Nanobody variants against the ATP synthase epsilon chain

This site on the ATP synthase epsilon chain posed a mixed chemical problem. Largely nonpolar strands lay beside acidic loop residues and an acid-rich helix, so a binder had to cover a greasy surface while accommodating carboxylates that are costly to strip of water. Every structure and binding outcome described here was computed, not measured.

Target sequence: MADDSAKHLEVALVAAERTVWQGQAKIVIARTTDGDVGILPGHAPLLGLLQGGTVQVRTVDDEYFVAAAPDGFISVANDRVSILAENAEMGHDIDLEEAKRALEQAQATGTDSEDEQEQVRVAEARVRAAEKAS

Starting nanobody: DVQLVESGGGLVQPGGSLRLSCAASESFGSRRIGAWYRQGPGEQRELVAVIIGPDGQLYADSVKGRFTISRDNAKNMVYLLMSNLRPEDTAVYYCNRKKLSPWGQGTQVTVSS

The predicted pose of the binder on its target:
């Protein structure tokens, strides 16, 4: 009963109104406004803001995925990792060329308002997540 | 841009309770994140609680089990119910949609005998 399969993270990636992914992981890698973090089982409590808008996960089955989580929050406690972002999305579900065109359109619209700035950050995160998933 | 107004602070004894309110100029909607931060004397502003949708809540470890974030979408309100307050909870509390939104004036909570 004390084998390493009991040492894992319970991870949930939550968007507005749905859970995008939930499962068990060996490591979660994210960049926060306080620095880069690699989260392993036993990690100290953390509540922070994501920077760069992506999260990488290695599952217990040794599969990797990346997700877009622009303007997201990350919480770690008791081997549970929760990631909340309004526009969370799995990188493998994003068409890279469509994401690049969306980024160009968002940049062309301008960045004078917070909504316009948010649109650029969302599009940037989607491109990064799609690139890392390819 | 959304304007946010905090209220509900005050002076309370240790062990007491307060409910903070955040009124928004626009609907938060179930899709939008609402968040509470606080800044104690001489400290940096820190994230306290986050809510997204009906099932997404996160809390700083220091307030888990004592604070509850909630929302009323019909009234465009986000709340922070604070229970079993302690002196270290003394701070100005701010609500925000995200860190990137403008900050309001905040509401002072003082926990003191």
């Amino acid at each position: 009963m004390a084998d390493d399969s009991a040492k894992h993270l319970e991870v949930a990636l939550v968007a507005a109104e749905r859970t995008v992914w939930q499962g068990q992981a060996k490591i979660v890698i994210a960049r926060t406004t306080d620095g880069d973090v690699g989260i392993l089982p036993g990690h100290a409590p953390l509540l922070g803001l994501l920077q760069g808008g992506t999260v990488q996960v290695r599952t217990v089955d040794d599969e990797y995925f990346v997700a877009a989580a622009p303007d997201g929050f990350i919480s770690v406690a008791n081997d549970r990792v929760s990631i909340l972002a309004e526009n969370a999305e799995m990188g493998h579900d994003i068409d890279l060329e469509e994401a690049k065109r969306a980024l160009e359109q968002a940049q062309a619209t301008g960045t004078d308002s917070e909504d316009e700035q948010e649109q650029v950050r969302v599009a940037e995160a989607r491109v990064r997540a799609a690139e890392k998933a390819s | 841009d959304v304007q946010l107004v905090e209220s509900g602070g005050g002076l309370v004894q240790p062990g007491g309770s307060l409910r903070l309110s955040c009124a928004a100029s626009e609907s938060f909607g179930s899709r939008r994140i609402g968040a509470w931060y606080r800044q104690g004397p001489g400290e940096q502003r820190e994230l306290v609680a986050v809510i997204i949708g009906p099932d997404g809540q996160l809390y700083a470890d220091s307030v888990k089990g004592r604070f509850t974030i909630s929302r009323d979408n019909a009234k465009n309100m986000v709340y922070l119910l604070m229970s079993n307050l302690r002196p270290e909870d003394t701070a100005v509390y701010y609500c925000n949609r995200k860190k990137l939104s403008p900050w309001g004036q905040g509401t002072q909570v003082t926990v003191s005998s």

Numbering is sequential along each chain, not by an antibody scheme. Mutated residues always belong to the binder.

Variant 1. Ile33→Tyr/Leu58→Ser was predicted to be neutral for binding relative to the starting design. In CDR1, Ile33 had rested on target Phe73 and Glu86, with a backbone hydrogen bond to the latter, whereas tyrosine only grazed Glu86. In CDR2, Ser58 exchanged leucine's packing on target Leu47, Phe73, Ser75 and Leu84 for a hydrogen bond to Ser75. The contacts did not explain why these losses cost so little. Neither mutation was kept.

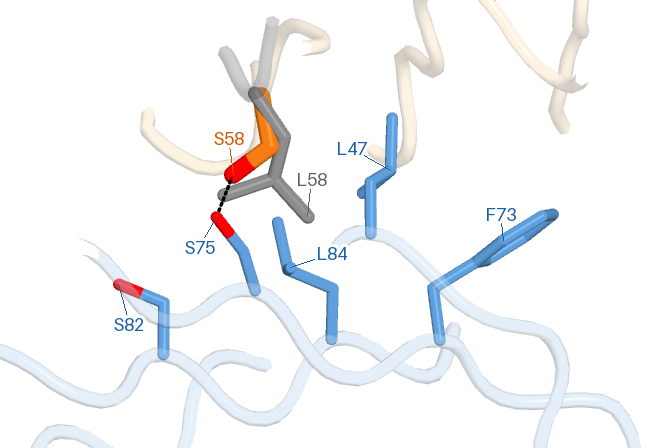
Leu58→Ser beside target Leu47, Phe73, Ser75 and Leu84, with the old side chain gray, the new one orange and target residues blue. Dashes in these pictures mark polar contacts in a single prediction; the discussion ignores those that don't recur across predictions.

Variant 2. Arg32→Lys/Ser101→Gly matched the starting design in the predictions. Arg32 in CDR1 had formed salt bridges with target Glu86 and Glu118, which the shorter lysine scarcely reached, though its retained charge may still have suited these acids. CDR3 position 101 stayed marginal to target Glu114. The starting design remained the best so far.

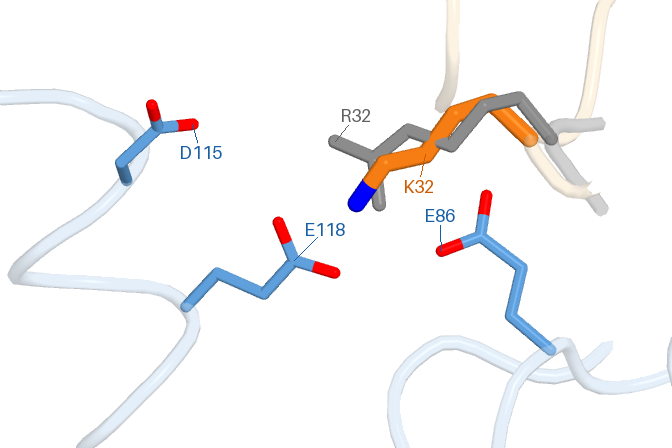
Arg32→Lys near target Glu86, Asp115 and Glu118.

Variant 3. Gly29→Phe/Arg32→His probably meant a loss in modelled affinity. His32 stayed against target Glu86 but replaced two salt bridges with a hydrogen bond to that residue. CDR1 position 29 had no lasting target contact before or after, although replacing glycine with a bulky ring could have constrained the loop. The loss could not be assigned to either mutation, and both were dropped.

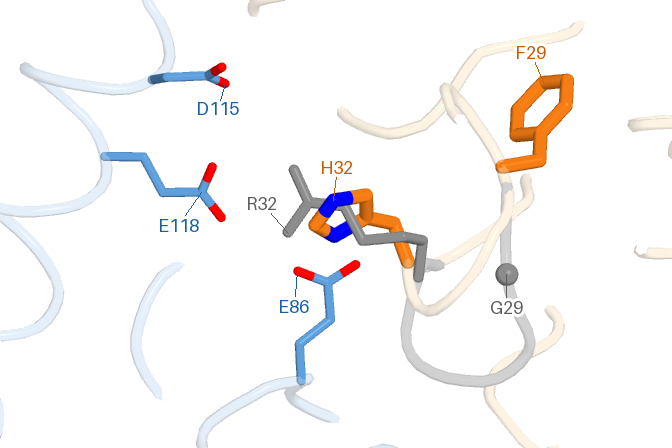
Gly29→Phe/Arg32→His, with target Glu86, Asp115 and Glu118.

Variant 4. Following Arg31→Gly/Gly56→Asn, the complex was predicted to be more stable. Gly31 gave up arginine's packing on target Ala16 and its hydrogen bond to Asn87. In CDR2, Asn56 reached target Val14, where glycine had only brushed Leu84. Binder Ile33 also gained contact with target Ala85, and binder Pro54 with target Glu17, suggesting that the loops had settled more closely. Both mutations were carried forward in the new best design.

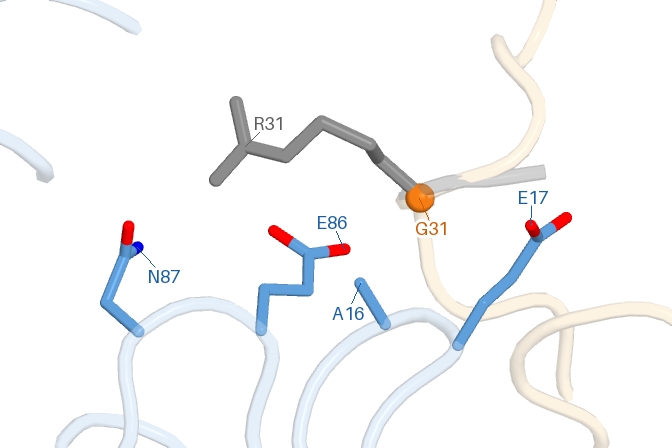
Arg31→Gly near target Ala16, Glu17, Glu86 and Asn87.

Variant 5. Arg32→Leu/Asn56→Gln gave a much worse predicted binder than variant 4. Leucine could offer the target's acids neither charge nor a side-chain hydrogen bond, and both salt bridges vanished. Neighbouring binder Ile33 lost its backbone bond to target Glu86 as well. The longer Gln56 only skimmed target Val14, so both mutations may have loosened the interface. They were discarded.

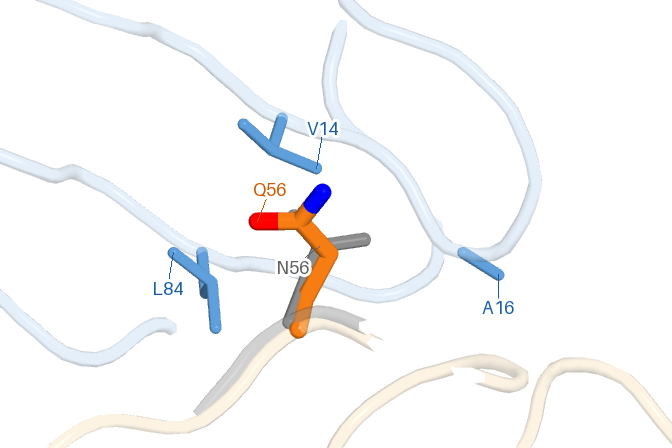
Asn56→Gln beside target Val14, Ala16 and Leu84.

Variant 6. Val50→Pro/Tyr59→Glu rendered the binder less potent in the predictions. In CDR2, Pro50 kept valine's contact with target Phe73 and added target Leu47, which position 59 only grazed as either residue. However, binder Leu58, Lys99 and Leu100 lost contact with target Phe73, Leu49 and Arg121, respectively. Proline may have distorted the binder's strand, or the added negative charge may have suited this acidic target poorly. Variant 4 remained the best.

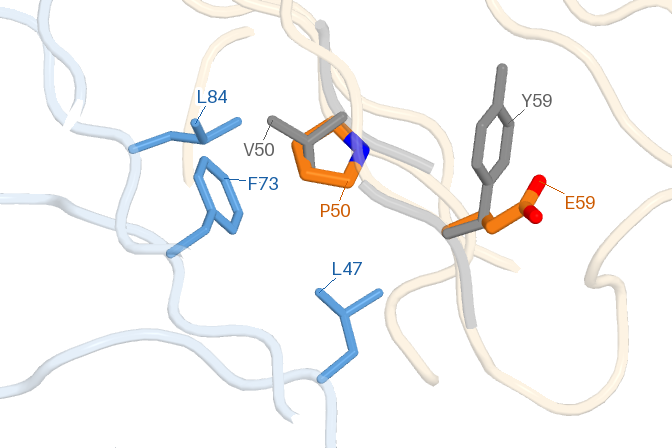
Val50→Pro/Tyr59→Glu, with target Leu47, Phe73 and Leu84.

Variant 7. Ile52→Trp/Pro54→Val was predicted to hurt binding severely. In CDR2, Ile52 had lain against target Leu84 and Glu86. Tryptophan kept Leu84 and reached Val14 and Ala16 but left Glu86. Val54 lost proline's contact with target Glu17, and binder Leu58 came off target Phe73. The indole may have been too bulky, or the loop may have depended on proline's rigidity. Neither was retained.

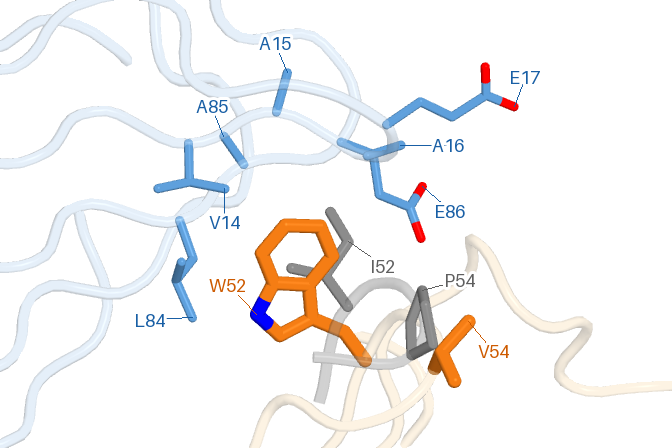
Ile52→Trp/Pro54→Val, with target Val14, Ala16, Glu17, Leu84 and Glu86.

Variant 8. Arg32→Leu/Arg97→Tyr/Leu100→Phe fell far short of the best design so far in predicted binding. Leu32 again forfeited the salt bridges to target Glu86 and Glu118. In CDR3, Tyr97 lost arginine's bridges to target Glu114 and Asp115 and found no stable partner. Phe100 extended leucine's contact with target Arg121 to Asp71 and Glu114, but a ring was probably poor compensation for removing two positive charges beside so many acids. The set was dropped.

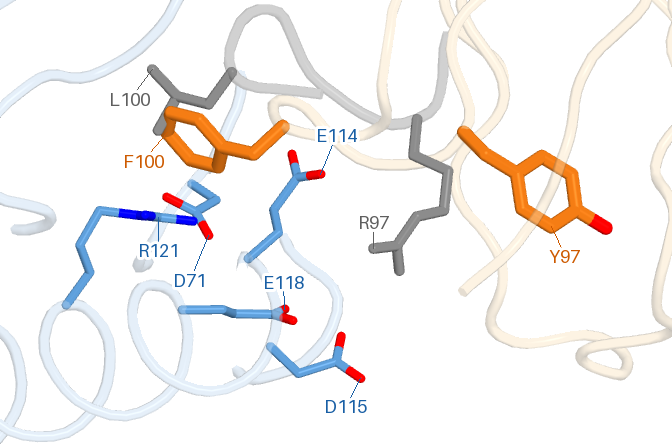
Arg97→Tyr/Leu100→Phe, with target Asp71, Glu114, Asp115, Glu118 and Arg121.

Variant 9. Lys98→Gly/Lys99→Arg probably brought a gain in computed affinity. Gly98 surrendered lysine's salt bridges to target Asp71, Glu86 and Glu118 and lay only lightly against Phe73. Arg99 kept lysine's packing on target Leu49, took over the bridge to Asp71 and hydrogen-bonded to the backbone of target Leu50. Its guanidinium group could engage several acceptors at once, and glycine may have given it room. The pair was carried forward as the new best.

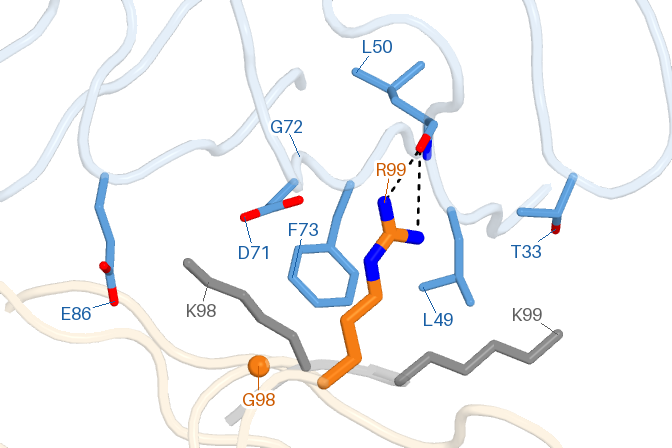
Lys98→Gly/Lys99→Arg, with target Leu49, Leu50, Asp71, Phe73 and Glu86.

Variant 10. After Ser30→Lys/Asn56→Ile/Gly98→Leu, the modelled complex was far less stable than that of variant 9. Ser30 in CDR1 had hydrogen-bonded to target Glu17, while Asn56 lay loosely by target Val14 and Leu84, and Gly98 by target Phe73. Larger side chains might have crowded these sites, but the binder could not be placed reliably, so the new contacts were unknown. All three were discarded.

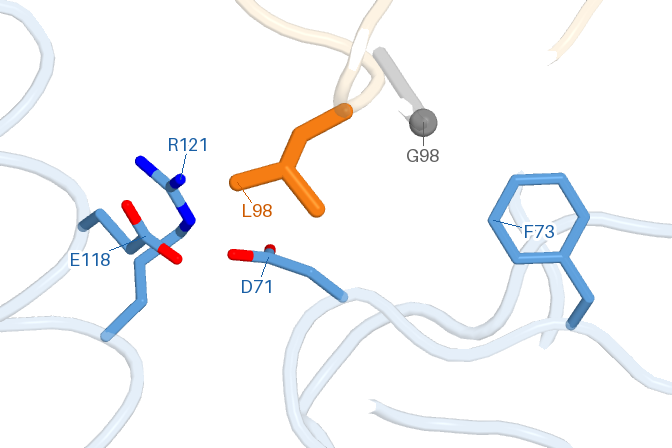
Gly98→Leu, with target Asp71, Phe73, Glu118 and Arg121.

Variant 11. Ile52→Lys/Leu100→Arg produced what was probably a weaker binder in the model. Lys52 kept target Leu84 and gained Ala15 but lost Ala16 and Glu86, bringing a charge to a mostly nonpolar patch. Arg100 gave up leucine's packing on target Asp71 and Glu118 and only approached Glu114, without a salt bridge. Binder Arg99 also lost its bond to the backbone of target Leu50. Variant 9 stayed the best.

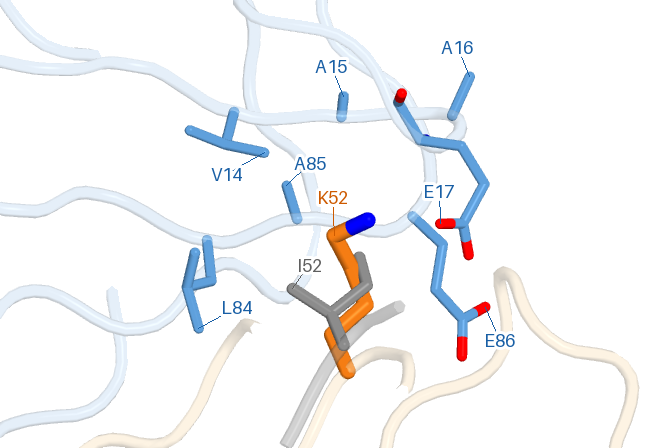
Ile52→Lys beside target Ala15, Ala16, Leu84 and Glu86.

Variant 12. Ile52→Ser/Leu58→Asp/Ser101→Thr left the binder far less potent, as predicted by the model. Ser52 kept only a faint contact with target Leu84. Asp58 hydrogen-bonded to target Ser75 but abandoned target Leu47 and Leu84, while Thr101 lost serine's slight contact with target Glu114. The binder also shifted position. Serine at 58 had been tolerated in variant 1, so the likelier problems were the added charge or the removal of both aliphatic side chains together. None was kept.

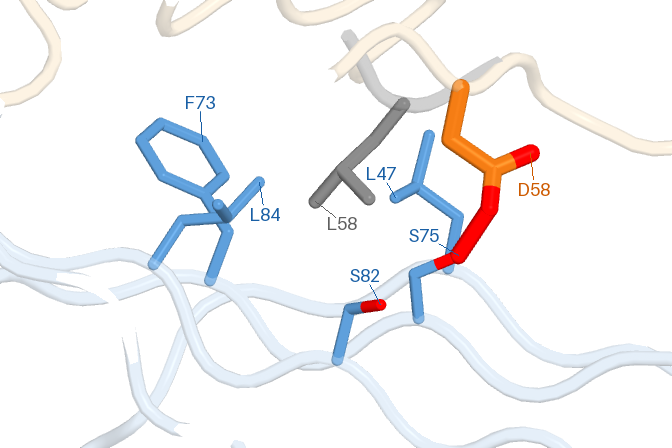
Leu58→Asp beside target Leu47, Phe73, Ser75 and Leu84.

Variant 13. Ile33→Tyr/Leu100→Pro did major harm to predicted binding. Tyr33 preserved contact with target Phe73 and Glu86, including the backbone bond, but lost Ala85. Pro100 lost leucine's contacts with target Asp71 and Glu118, and binder Arg99 moved close to the like-charged target Arg121. Since Tyr33 had appeared in a neutral variant, a proline-induced bend in CDR3 was the stronger suspect, though untested alone. Both were dropped.

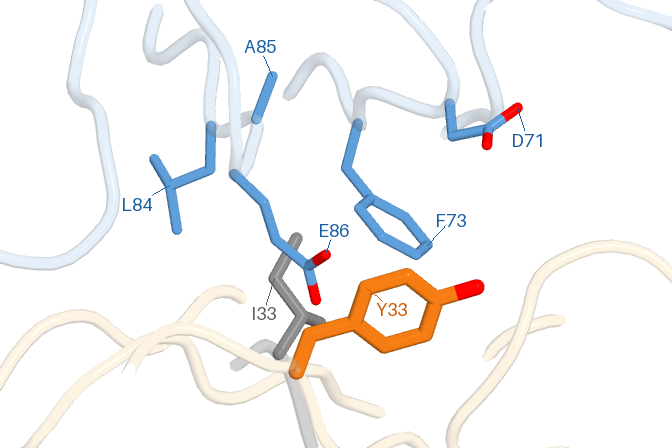
Ile33→Tyr, with target Phe73, Leu84, Ala85 and Glu86.

Variant 14. Arg32→His/Gly34→Met/Leu100→Arg outperformed the best design so far in predicted binding. His32 again traded salt bridges for a hydrogen bond to target Glu86, but binder Arg97 now bridged Glu86 and Glu118. Arg100 left target Asp71 to lie against Glu114 and form salt bridges with Asp115 and Glu118. Position 34 made no lasting contact as either residue, so any effect was presumably indirect. His32 and Arg100 had each appeared in a poorer variant, suggesting that their value depended on their companions. All three were carried forward.

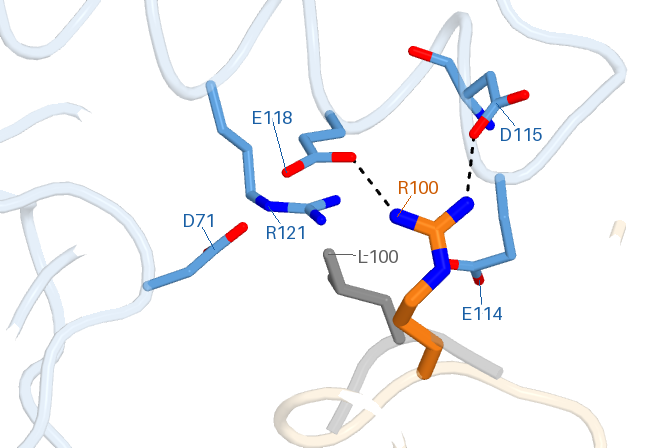
Leu100→Arg, with target Asp71, Glu114, Asp115, Glu118 and Arg121.

Variant 15. Ile52→Leu/Ser101→Arg probably raised predicted affinity above that of variant 14. Leu52 kept isoleucine's contacts with target Ala16 and Leu84 and added Val14 and Ala15. Binder Asn56 settled onto target Leu84, and binder Leu58 regained Phe73. Moving the branch one carbon outward apparently suited this nonpolar patch. Arg101 only skirted target Glu114 and Gln117, though its charge may have helped near the acidic helix. Both were kept.

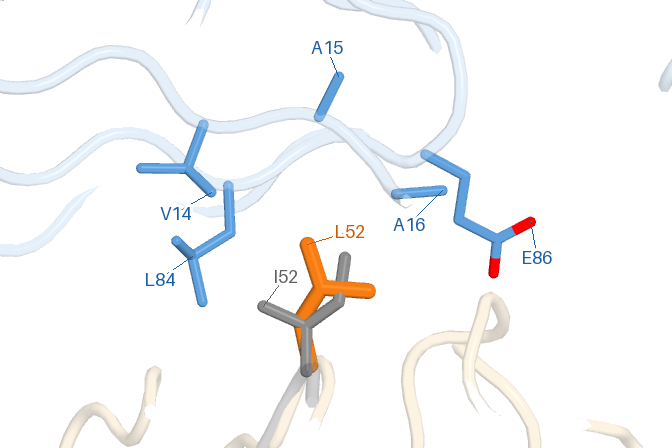
Ile52→Leu beside target Val14, Ala15, Ala16, Leu84 and Glu86.

Variant 15 was the best design overall, with a confidently modelled interface and far better predicted binding than the start.

Final nanobody: DVQLVESGGGLVQPGGSLRLSCAASESFGSGHIMAWYRQGPGEQRELVAVILGPDNQLYADSVKGRFTISRDNAKNMVYLLMSNLRPEDTAVYYCNRGRRRPWGQGTQVTVSS

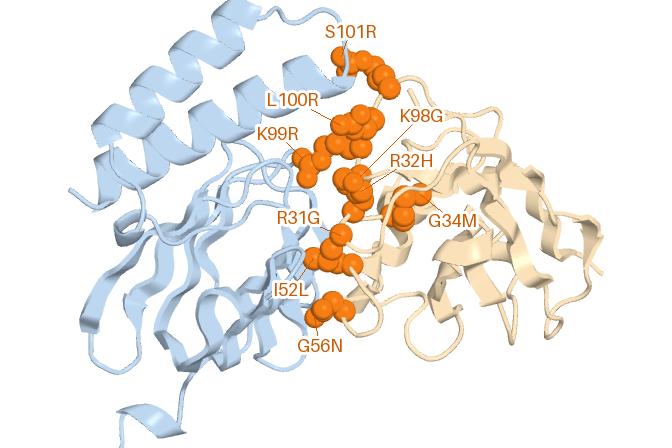
The whole final complex, with the target pale blue, the binder pale orange and side chains that differ from the start as orange spheres.

The predictions favored nonpolar cover for the target's strands. Binder Leu52 lay over target Val14, Ala15, Ala16 and Leu84, while binder Ile33, Leu47, Val50 and Leu58 surrounded target Phe73. At target Glu86, they favored the backbone hydrogen bond from binder position 33 and a polar donor at 32, finally histidine. In CDR3, they favored Gly98 with Arg99, which bonded to the backbone of target Leu50, Asp71 and Gly72, and Arg100 paired with target Asp115 and Glu118.

The predictions disfavored variants with leucine at binder position 32, a bulky, charged or small polar residue at 52, acids at 58 or 59, proline at 50 or 100, or loss of Arg97. Because mutations always came in groups, these were preferences for combinations. Overall, they pointed to medium-sized aliphatic side chains over the strands and well-placed hydrogen-bond donors and positive charges at the acidic loops and helix.